# Reading a minibinder's interface, mutant by mutant

The target is the phage gp6-like head-tail connector protein from Paenibacillus, and the binder is a 92-residue minibinder.

Target sequence: MSNDQLEAVKGYLRIDFDDDDVIIDGFISAAKQYLINAGVPDQPDNELYKLVVNMMVSMFYENRNVADKDMKLPTVVMNFITQLSVRVV

Starting design: SDEEIEEIYEEFKDFSYDEILNESLEVQFLVQELGDEEGLSSENFRELRMVALMPSKESLEKLFKKIKNPELKKALEKILVFQELLVEKAHQ

Predicted starting complex, target first:
Amino acid sequence: MSNDQLEAVKGYLRIDFDDDDVIIDGFISAAKQYLINAGVPDQPDNELYKLVVNMMVSMFYENRNVADKDMKLPTVVMNFITQLSVRVV
Amino acid sequence: SDEEIEEIYEEFKDFSYDEILNESLEVQFLVQELGDEEGLSSENFRELRMVALMPSKESLEKLFKKIKNPELKKALEKILVFQELLVEKAHQ
Repeated sequence: MSNDQLEAVKGYLRIDFDDDDVIIDGFISAAKQYLINAGVPDQPDNELYKLVVNMMVSMFYENRNVADKDMKLPTVVMNFITQLSVRVV
Repeated sequence: SDEEIEEIYEEFKDFSYDEILNESLEVQFLVQELGDEEGLSSENFRELRMVALMPSKESLEKLFKKIKNPELKKALEKILVFQELLVEKAHQ
């Protein structure tokens, strides 16, 4: 369930209406799960992590009505994910 | 502009991969700040965001017709150049 994160993402997207809150919340969850699966744990206070979540949700939101299920993350996002993938050890 | 893009490339072409990545992070935040200062409509800010994520020469040229701040234009040109440099340096 989203909280301040939903409003932060909406601020990044420059969305001031509530009509898409449910779908945006779902995109936030999907982005965080993608990052977990890529070896990036939840880091809500890390500025790069927050930027990457915002970027991924932007891509999902802009493509929300596309029939093609393949998502292509931009090169800059992939580079930032690589930097974030440092393990806790 | 083409000349400004070339000047940026020449300025940063000898930076390391890690240095370019750090510059790219900083300029992504700068674009957000400058976009807010520009007072763009929601639709134009959405376009700005998408250009910053997936820069191309064509998308920059289209967006530049809608923004005035030369600092914001330069930041977007840096994003394009840094995307190219990161690809080049990944093969080193």

The binder meets the target mainly through its second and third helices. On helix 2, L21, L25, Q28 and F29 cover a largely hydrophobic strip that includes target L48, L51, M55 and F80, while D36 pairs with R14 in a target loop. On helix 3, R46 and R49 form salt bridges with target E62, and L53 rests against target M55, M59 and P74.

Every structure, gain, loss and neutral result here is a computational estimate, not a measurement. Each mutant is built from and compared with the reference, meaning the best design so far. Mutations always belong to the binder.

## 1. L25F

Problem: What happens when L25, on helix 2, becomes phenylalanine?

Solution: With L25F the modelled interface improves, and this mutant becomes the reference. Leucine touches target L48 and F80. The ring keeps both and also reaches E47 and L51, probably covering the hydrophobic strip more fully.

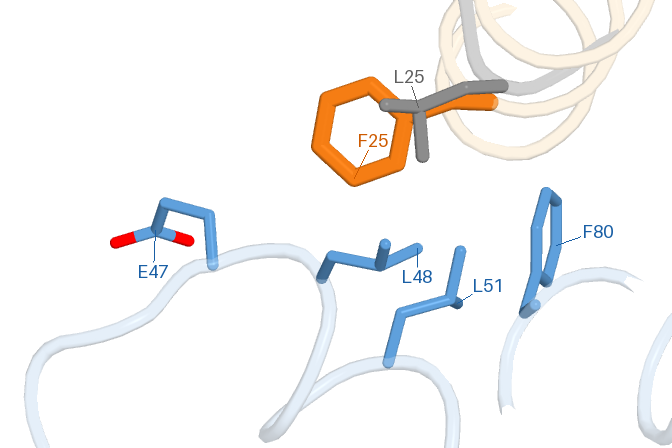
L25F beside target E47, L48, L51 and F80, with the old side chain gray, the new one orange and target residues blue. Each close-up shows one of several predicted models, with close polar atoms joined by dashes; the text counts only contacts that most of the models share.

## 2. Q32R

Problem: How does arginine fare in place of Q32 on helix 2?

Solution: Q32R is a predicted loss. Glutamine lies against target Y12 and hydrogen-bonds to target R14. Arginine gains a bond to the Y12 backbone but loses the one to R14, whose nearby positive charge may repel it.

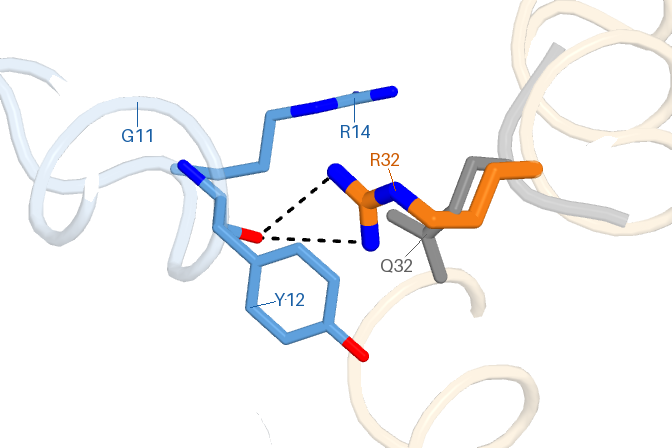
Q32R near target G11, Y12 and R14.

## 3. V27A, Q28L and F45W

Problem: What follows from V27A and Q28L on helix 2, with F45W on helix 3?

Solution: This mutant is less likely to bind, by the model. Position 27 has no lasting target contact either way. L28 adds target F80, and W45 bonds to the backbone of target Y12, but binder F29 and L86 lose target L51 and N79, respectively. These mixed changes identify no single cause.

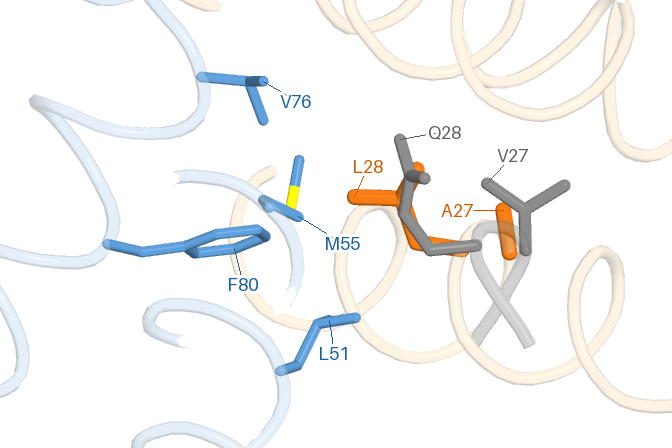
Q28L and V27A, with target L51, M55, V76 and F80.

## 4. F29Q, F45W and M54F

Problem: What if F45W comes with F29Q on helix 2 and M54F in the loop after helix 3?

Solution: The combination is a predicted gain, and all three mutations enter the reference. Q29 only grazes target L51, where phenylalanine sat firmly. W45 stays on target R14 and F54 on target M59 and P74, while the backbone of binder Q32 gains a hydrogen bond to R14. Larger aromatic surfaces may fit these sites better, but no mutation can be credited alone.

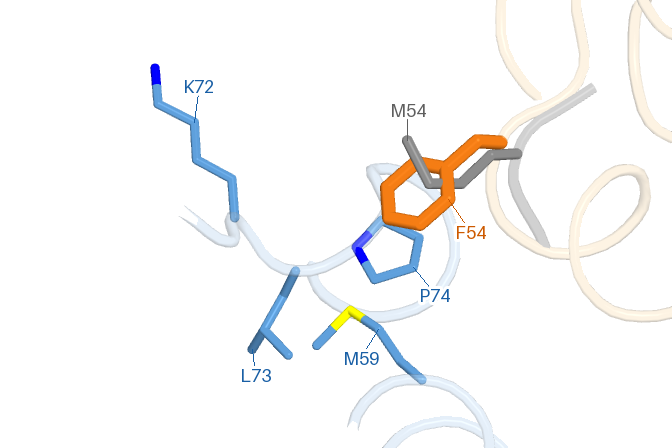
M54F beside target M59, K72, L73 and P74.

## 5. D36T, R46L and L53A

Problem: How does the design respond to D36T on helix 2, with R46L and L53A on helix 3?

Solution: The modelled interface deteriorates sharply. The binder cannot be placed reliably, so its new contacts are unknown. The mutations remove the charges that pair with target R14 and E62, and most of the side chain covering target M55, M59 and P74. Any of these could matter.

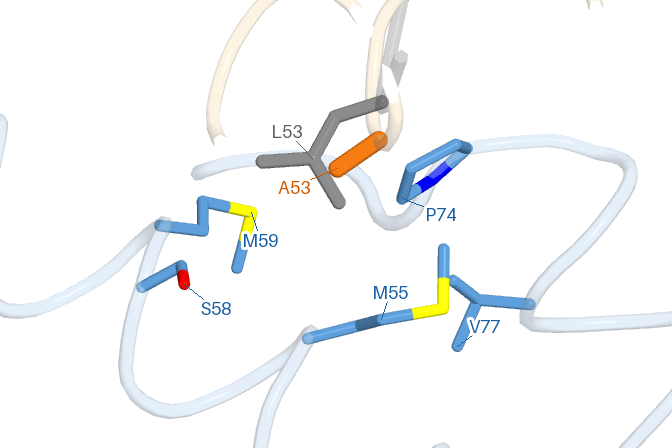
L53A with target M55, S58, M59, P74 and V77.

## 6. D36W, R49G and Q83N

Problem: What do D36W, R49G on helix 3 and Q83N on helix 5 do together?

Solution: They bring a large predicted loss. Glycine gives up arginine's hydrogen bonds to target S58 and the L13 backbone, along with its salt bridge to E62, and may also loosen the helix. W36 touches target R14 without pairing with its charge, and N83 only brushes target T75 and V76. R49G is a plausible cause, though not isolated.

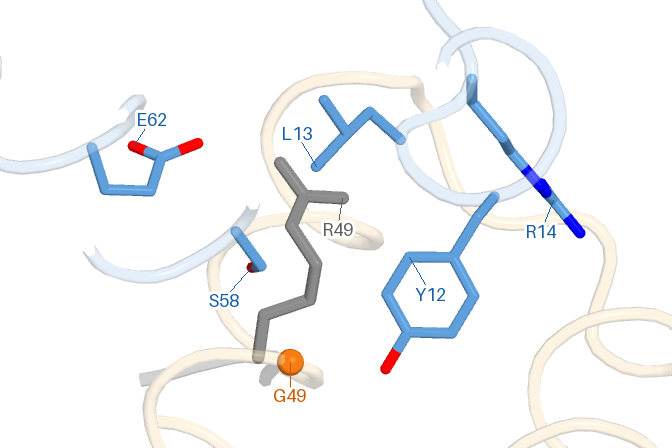
R49G among target Y12, L13, R14, S58 and E62.

## 7. L21A, S24G and F54M

Problem: Where do L21A and S24G on helix 2 lead, combined with F54M?

Solution: The mutant is much less likely to bind, by the model. A21 keeps target Q83 but loses N79 and F80, G24 scarcely reaches F80, and M54 keeps target P74 but loses M59. Thinner packing in both regions probably contributes, as may the lost bonds between binder Q32 and target R14.

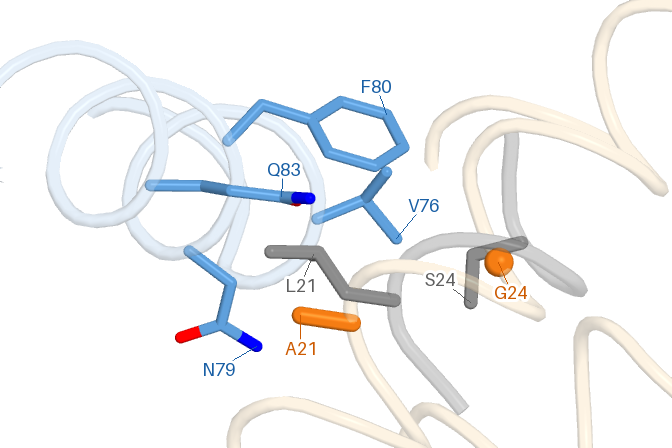
L21A and S24G facing target V76, N79, F80 and Q83.

## 8. Q32R

Problem: How does Q32R behave now that the reference carries Q29, W45 and F54?

Solution: Here Q32R is a large predicted loss. No trustworthy bound arrangement emerges. In the reference, Q32 bonds to target R14 through both backbone and side chain, so a positive charge there plausibly upsets a close polar fit.

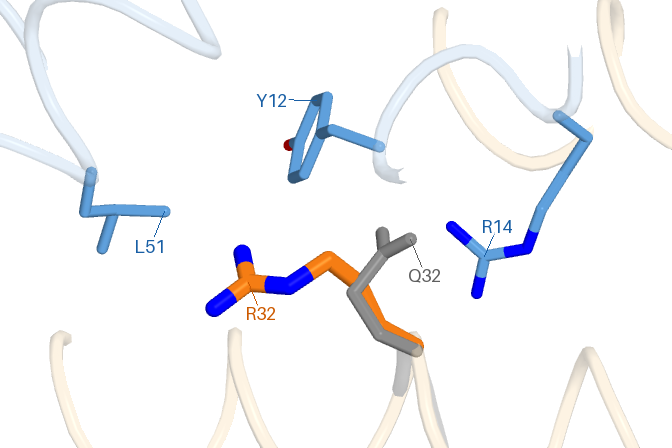
Q32R laid onto the earlier design's pose, with target Y12, R14 and L51.

## 9. F25M, R46F and F54H

Problem: What is the effect of combining F25M, R46F and F54H?

Solution: The modelled interface deteriorates greatly. Without a dependable placement, only the old contacts offer clues. The mutant removes the ring on target L48 and F80, drops a charge paired with target E62, and offers a more polar ring to hydrophobic target M59 and P74.

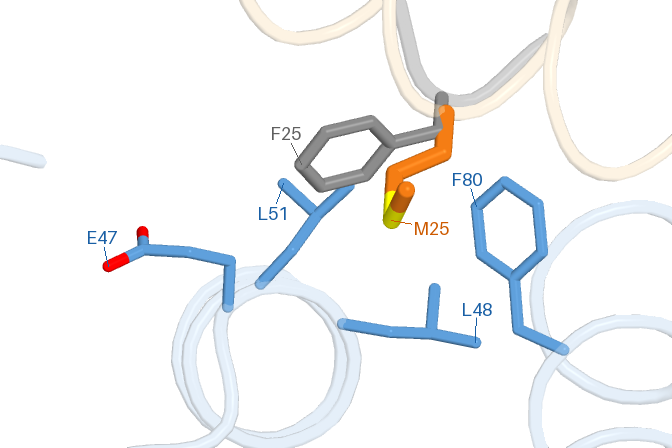
F25M with target E47, L48, L51 and F80.

## 10. D36F, Q83L and L86F

Problem: What comes of D36F together with Q83L and L86F on helix 5?

Solution: The result is a predicted loss. L83 and F86 touch target T75 and N79, respectively, as their predecessors do. F36 loses the salt bridge to target R14 and finds no stable partner, and binder Q32 also loses its bonds to R14. The trouble seems to lie around that arginine.

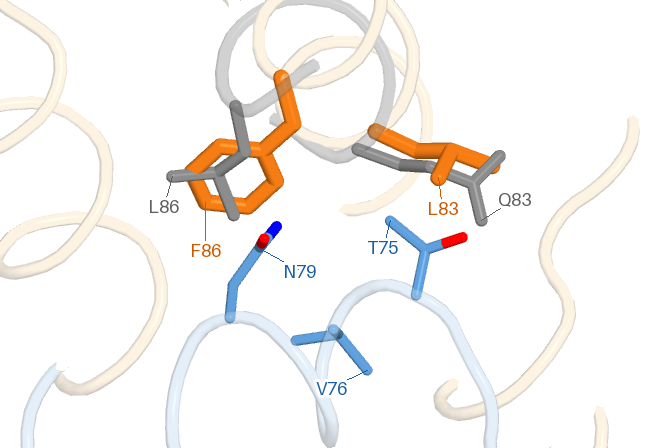
L86F and Q83L near target T75, V76 and N79.

## 11. R49K

Problem: What changes when R49 becomes lysine, another positive residue?

Solution: R49K makes the design far less likely to bind, by the model. Lysine leans on target Y12 and makes none of arginine's bonds to the target's L13 backbone, S58 or E62. Charge alone appears insufficient: arginine's flat guanidinium group can donate hydrogen bonds across a span that lysine's compact tip cannot.

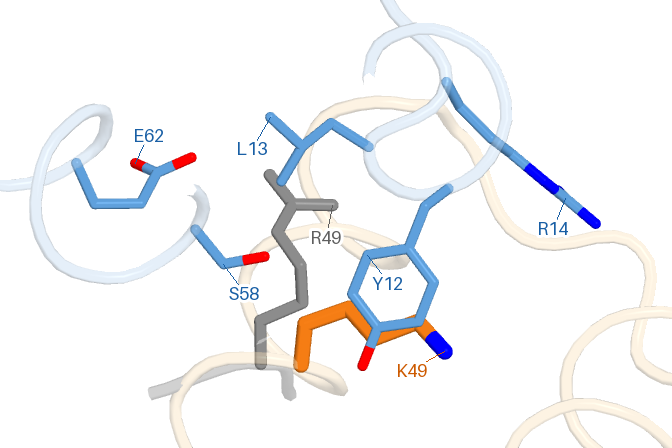
R49K amid target Y12, L13, R14, S58 and E62.

## 12. Q28L

Problem: What does Q28L do on its own?

Solution: The modelled interface improves, and Q28L joins the reference. Glutamine touches only target L51, whereas leucine also meets M55, V76 and F80, a nonpolar patch that probably suits a hydrocarbon side chain. Mutant 3 also carries Q28L, so its loss likely reflects the accompanying mutations or the different background.

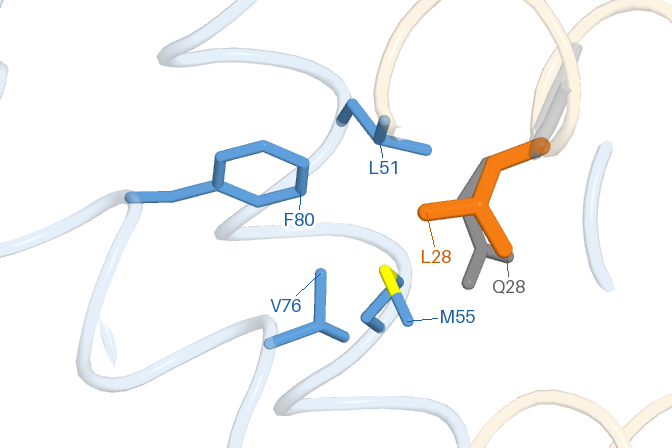
Q28L against target L51, M55, V76 and F80.

## 13. Q32R

Problem: With L28 now a helical turn away, how does Q32R fare?

Solution: Q32R again gives a predicted loss. Arginine stays against target Y12 but forfeits glutamine's hydrogen bonds to target R14, and a new bond from the backbone of binder G35 to R14 apparently does not compensate. In each background tried, the model prefers neutral glutamine here.

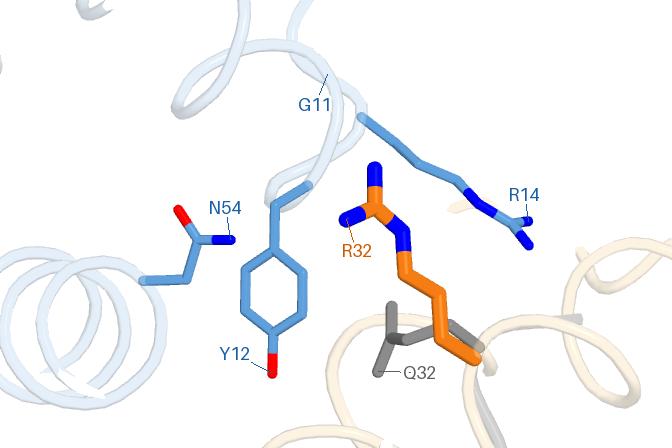
Q32R with target G11, Y12, R14 and N54.

## 14. Q83N

Problem: What happens when binder Q83 alone is shortened to asparagine?

Solution: Q83N leaves the modelled interface about as good as before, and the reference keeps glutamine. Packing against target T75 fades to a light touch on T75 and V76, and binder L86 leaves target N79. These helix 5 contacts seem to matter little, which points to D36W or R49G in mutant 6.

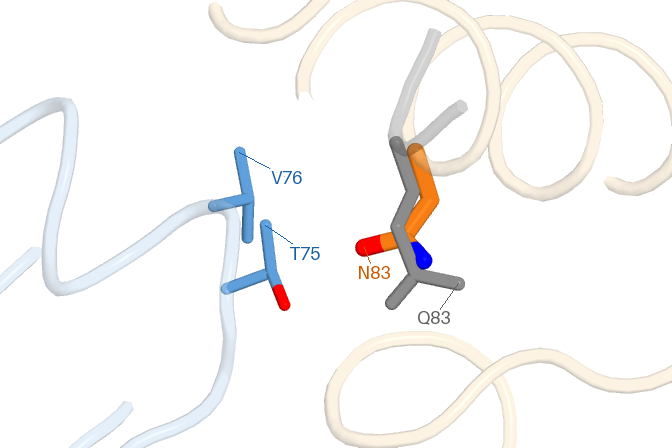
Q83N beside target T75 and V76.

## 15. L28A

Problem: How does alanine compare with leucine at position 28?

Solution: With L28A the modelled interface deteriorates. Alanine only skims target L51 and M55 and no longer reaches V76 or F80. Together with mutant 12, this suggests that the position needs reach as well as nonpolar character.

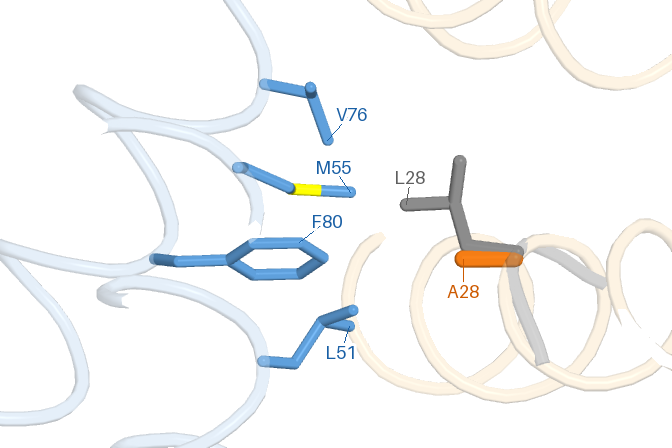
L28A facing target L51, M55, V76 and F80.

## 16. L53I

Problem: What results from swapping L53 for its isomer, isoleucine?

Solution: L53I produces a large predicted loss. Both side chains touch target M55, M59 and P74. Elsewhere, binder L28 loses target V76 and binder R49 gains packing against target S58. These shifts hardly explain the size of the effect, though isoleucine's branch near the backbone may fit the helix less well.

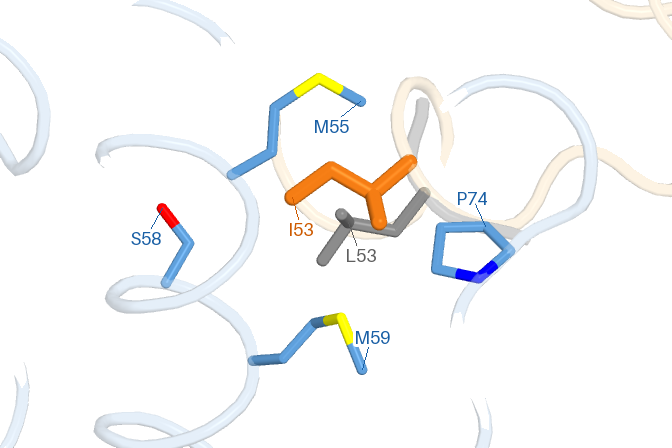
L53I beside target M55, S58, M59 and P74.

## 17. L21M, Q29Y and L53F

Problem: How do L21M, Q29Y and L53F perform as a set?

Solution: By the model, this mutant is much less likely to bind. M21 keeps leucine's partners, Y29 settles on target L51, and F53 adds target S58. Meanwhile, binder Y17, R49 and L86 lose packing against target N79, Y12 and V76, respectively. The added bulk may shift the binder, but the cause is not isolated.

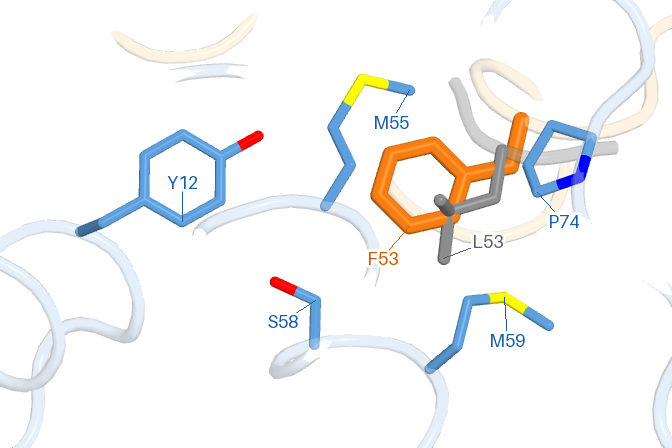
L53F among target Y12, M55, S58, M59 and P74.

## 18. Y17F, Q29L and F54M

Problem: What do Y17F and Q29L on helix 2 yield alongside F54M?

Solution: The modelled interface deteriorates markedly. Lacking a hydroxyl, F17 loses the hydrogen bond to target N79. L29 makes no lasting contact, while M54 still touches target M59 and P74. Binder S24 and L28 also lose some packing, and Q32 loses its side-chain bond to target R14, so several small losses may add up.

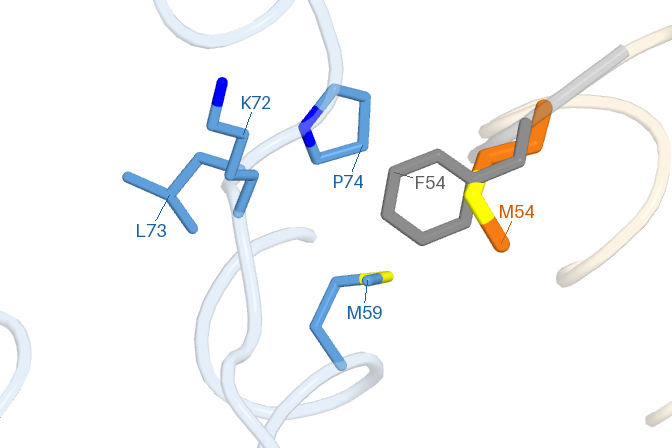
F54M near target M59, K72, L73 and P74.

## The resulting design and its lessons

The best design overall is mutant 12, which carries L25F, Q28L, F29Q, F45W and M54F. It is a large predicted gain over the start, and its interface is modelled with confidence.

Final sequence: SDEEIEEIYEEFKDFSYDEILNESFEVLQLVQELGDEEGLSSENWRELRMVALFPSKESLEKLFKKIKNPELKKALEKILVFQELLVEKAHQ

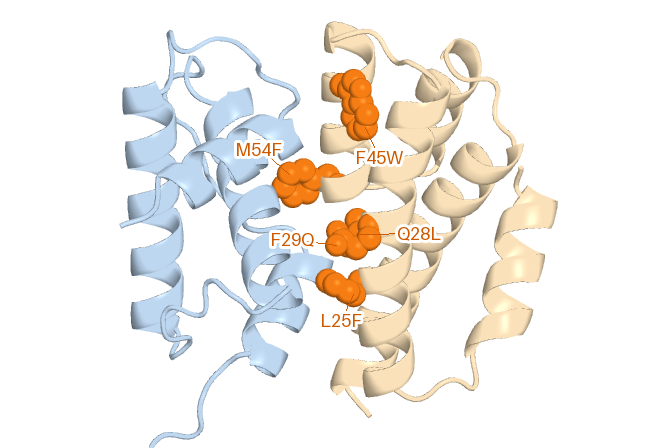
The whole final complex, with the target pale blue, the binder pale orange and side chains that differ from the start as orange spheres.

Against the target's hydrophobic strip around L51, M55 and F80, the predictions favor substantial nonpolar side chains: phenylalanine at binder position 25 and leucine at 28. Beside target M59 and P74, they favor leucine at 53, where even isoleucine is costly. Binder Y17, L21, W45 and F54 also look worth keeping, though that evidence comes only from combined mutations.

At the polar part of the site, the predictions favor arginine at binder position 49, linking the target's L13 backbone to E62, and neutral glutamine at 32, bonding to target R14. Combined mutations also support keeping the salt bridges made by binder D36 and R46. The changes to avoid, by the model, are arginine at 32, lysine at 49, trimming the packed leucines and trading salt bridges for hydrophobic bulk.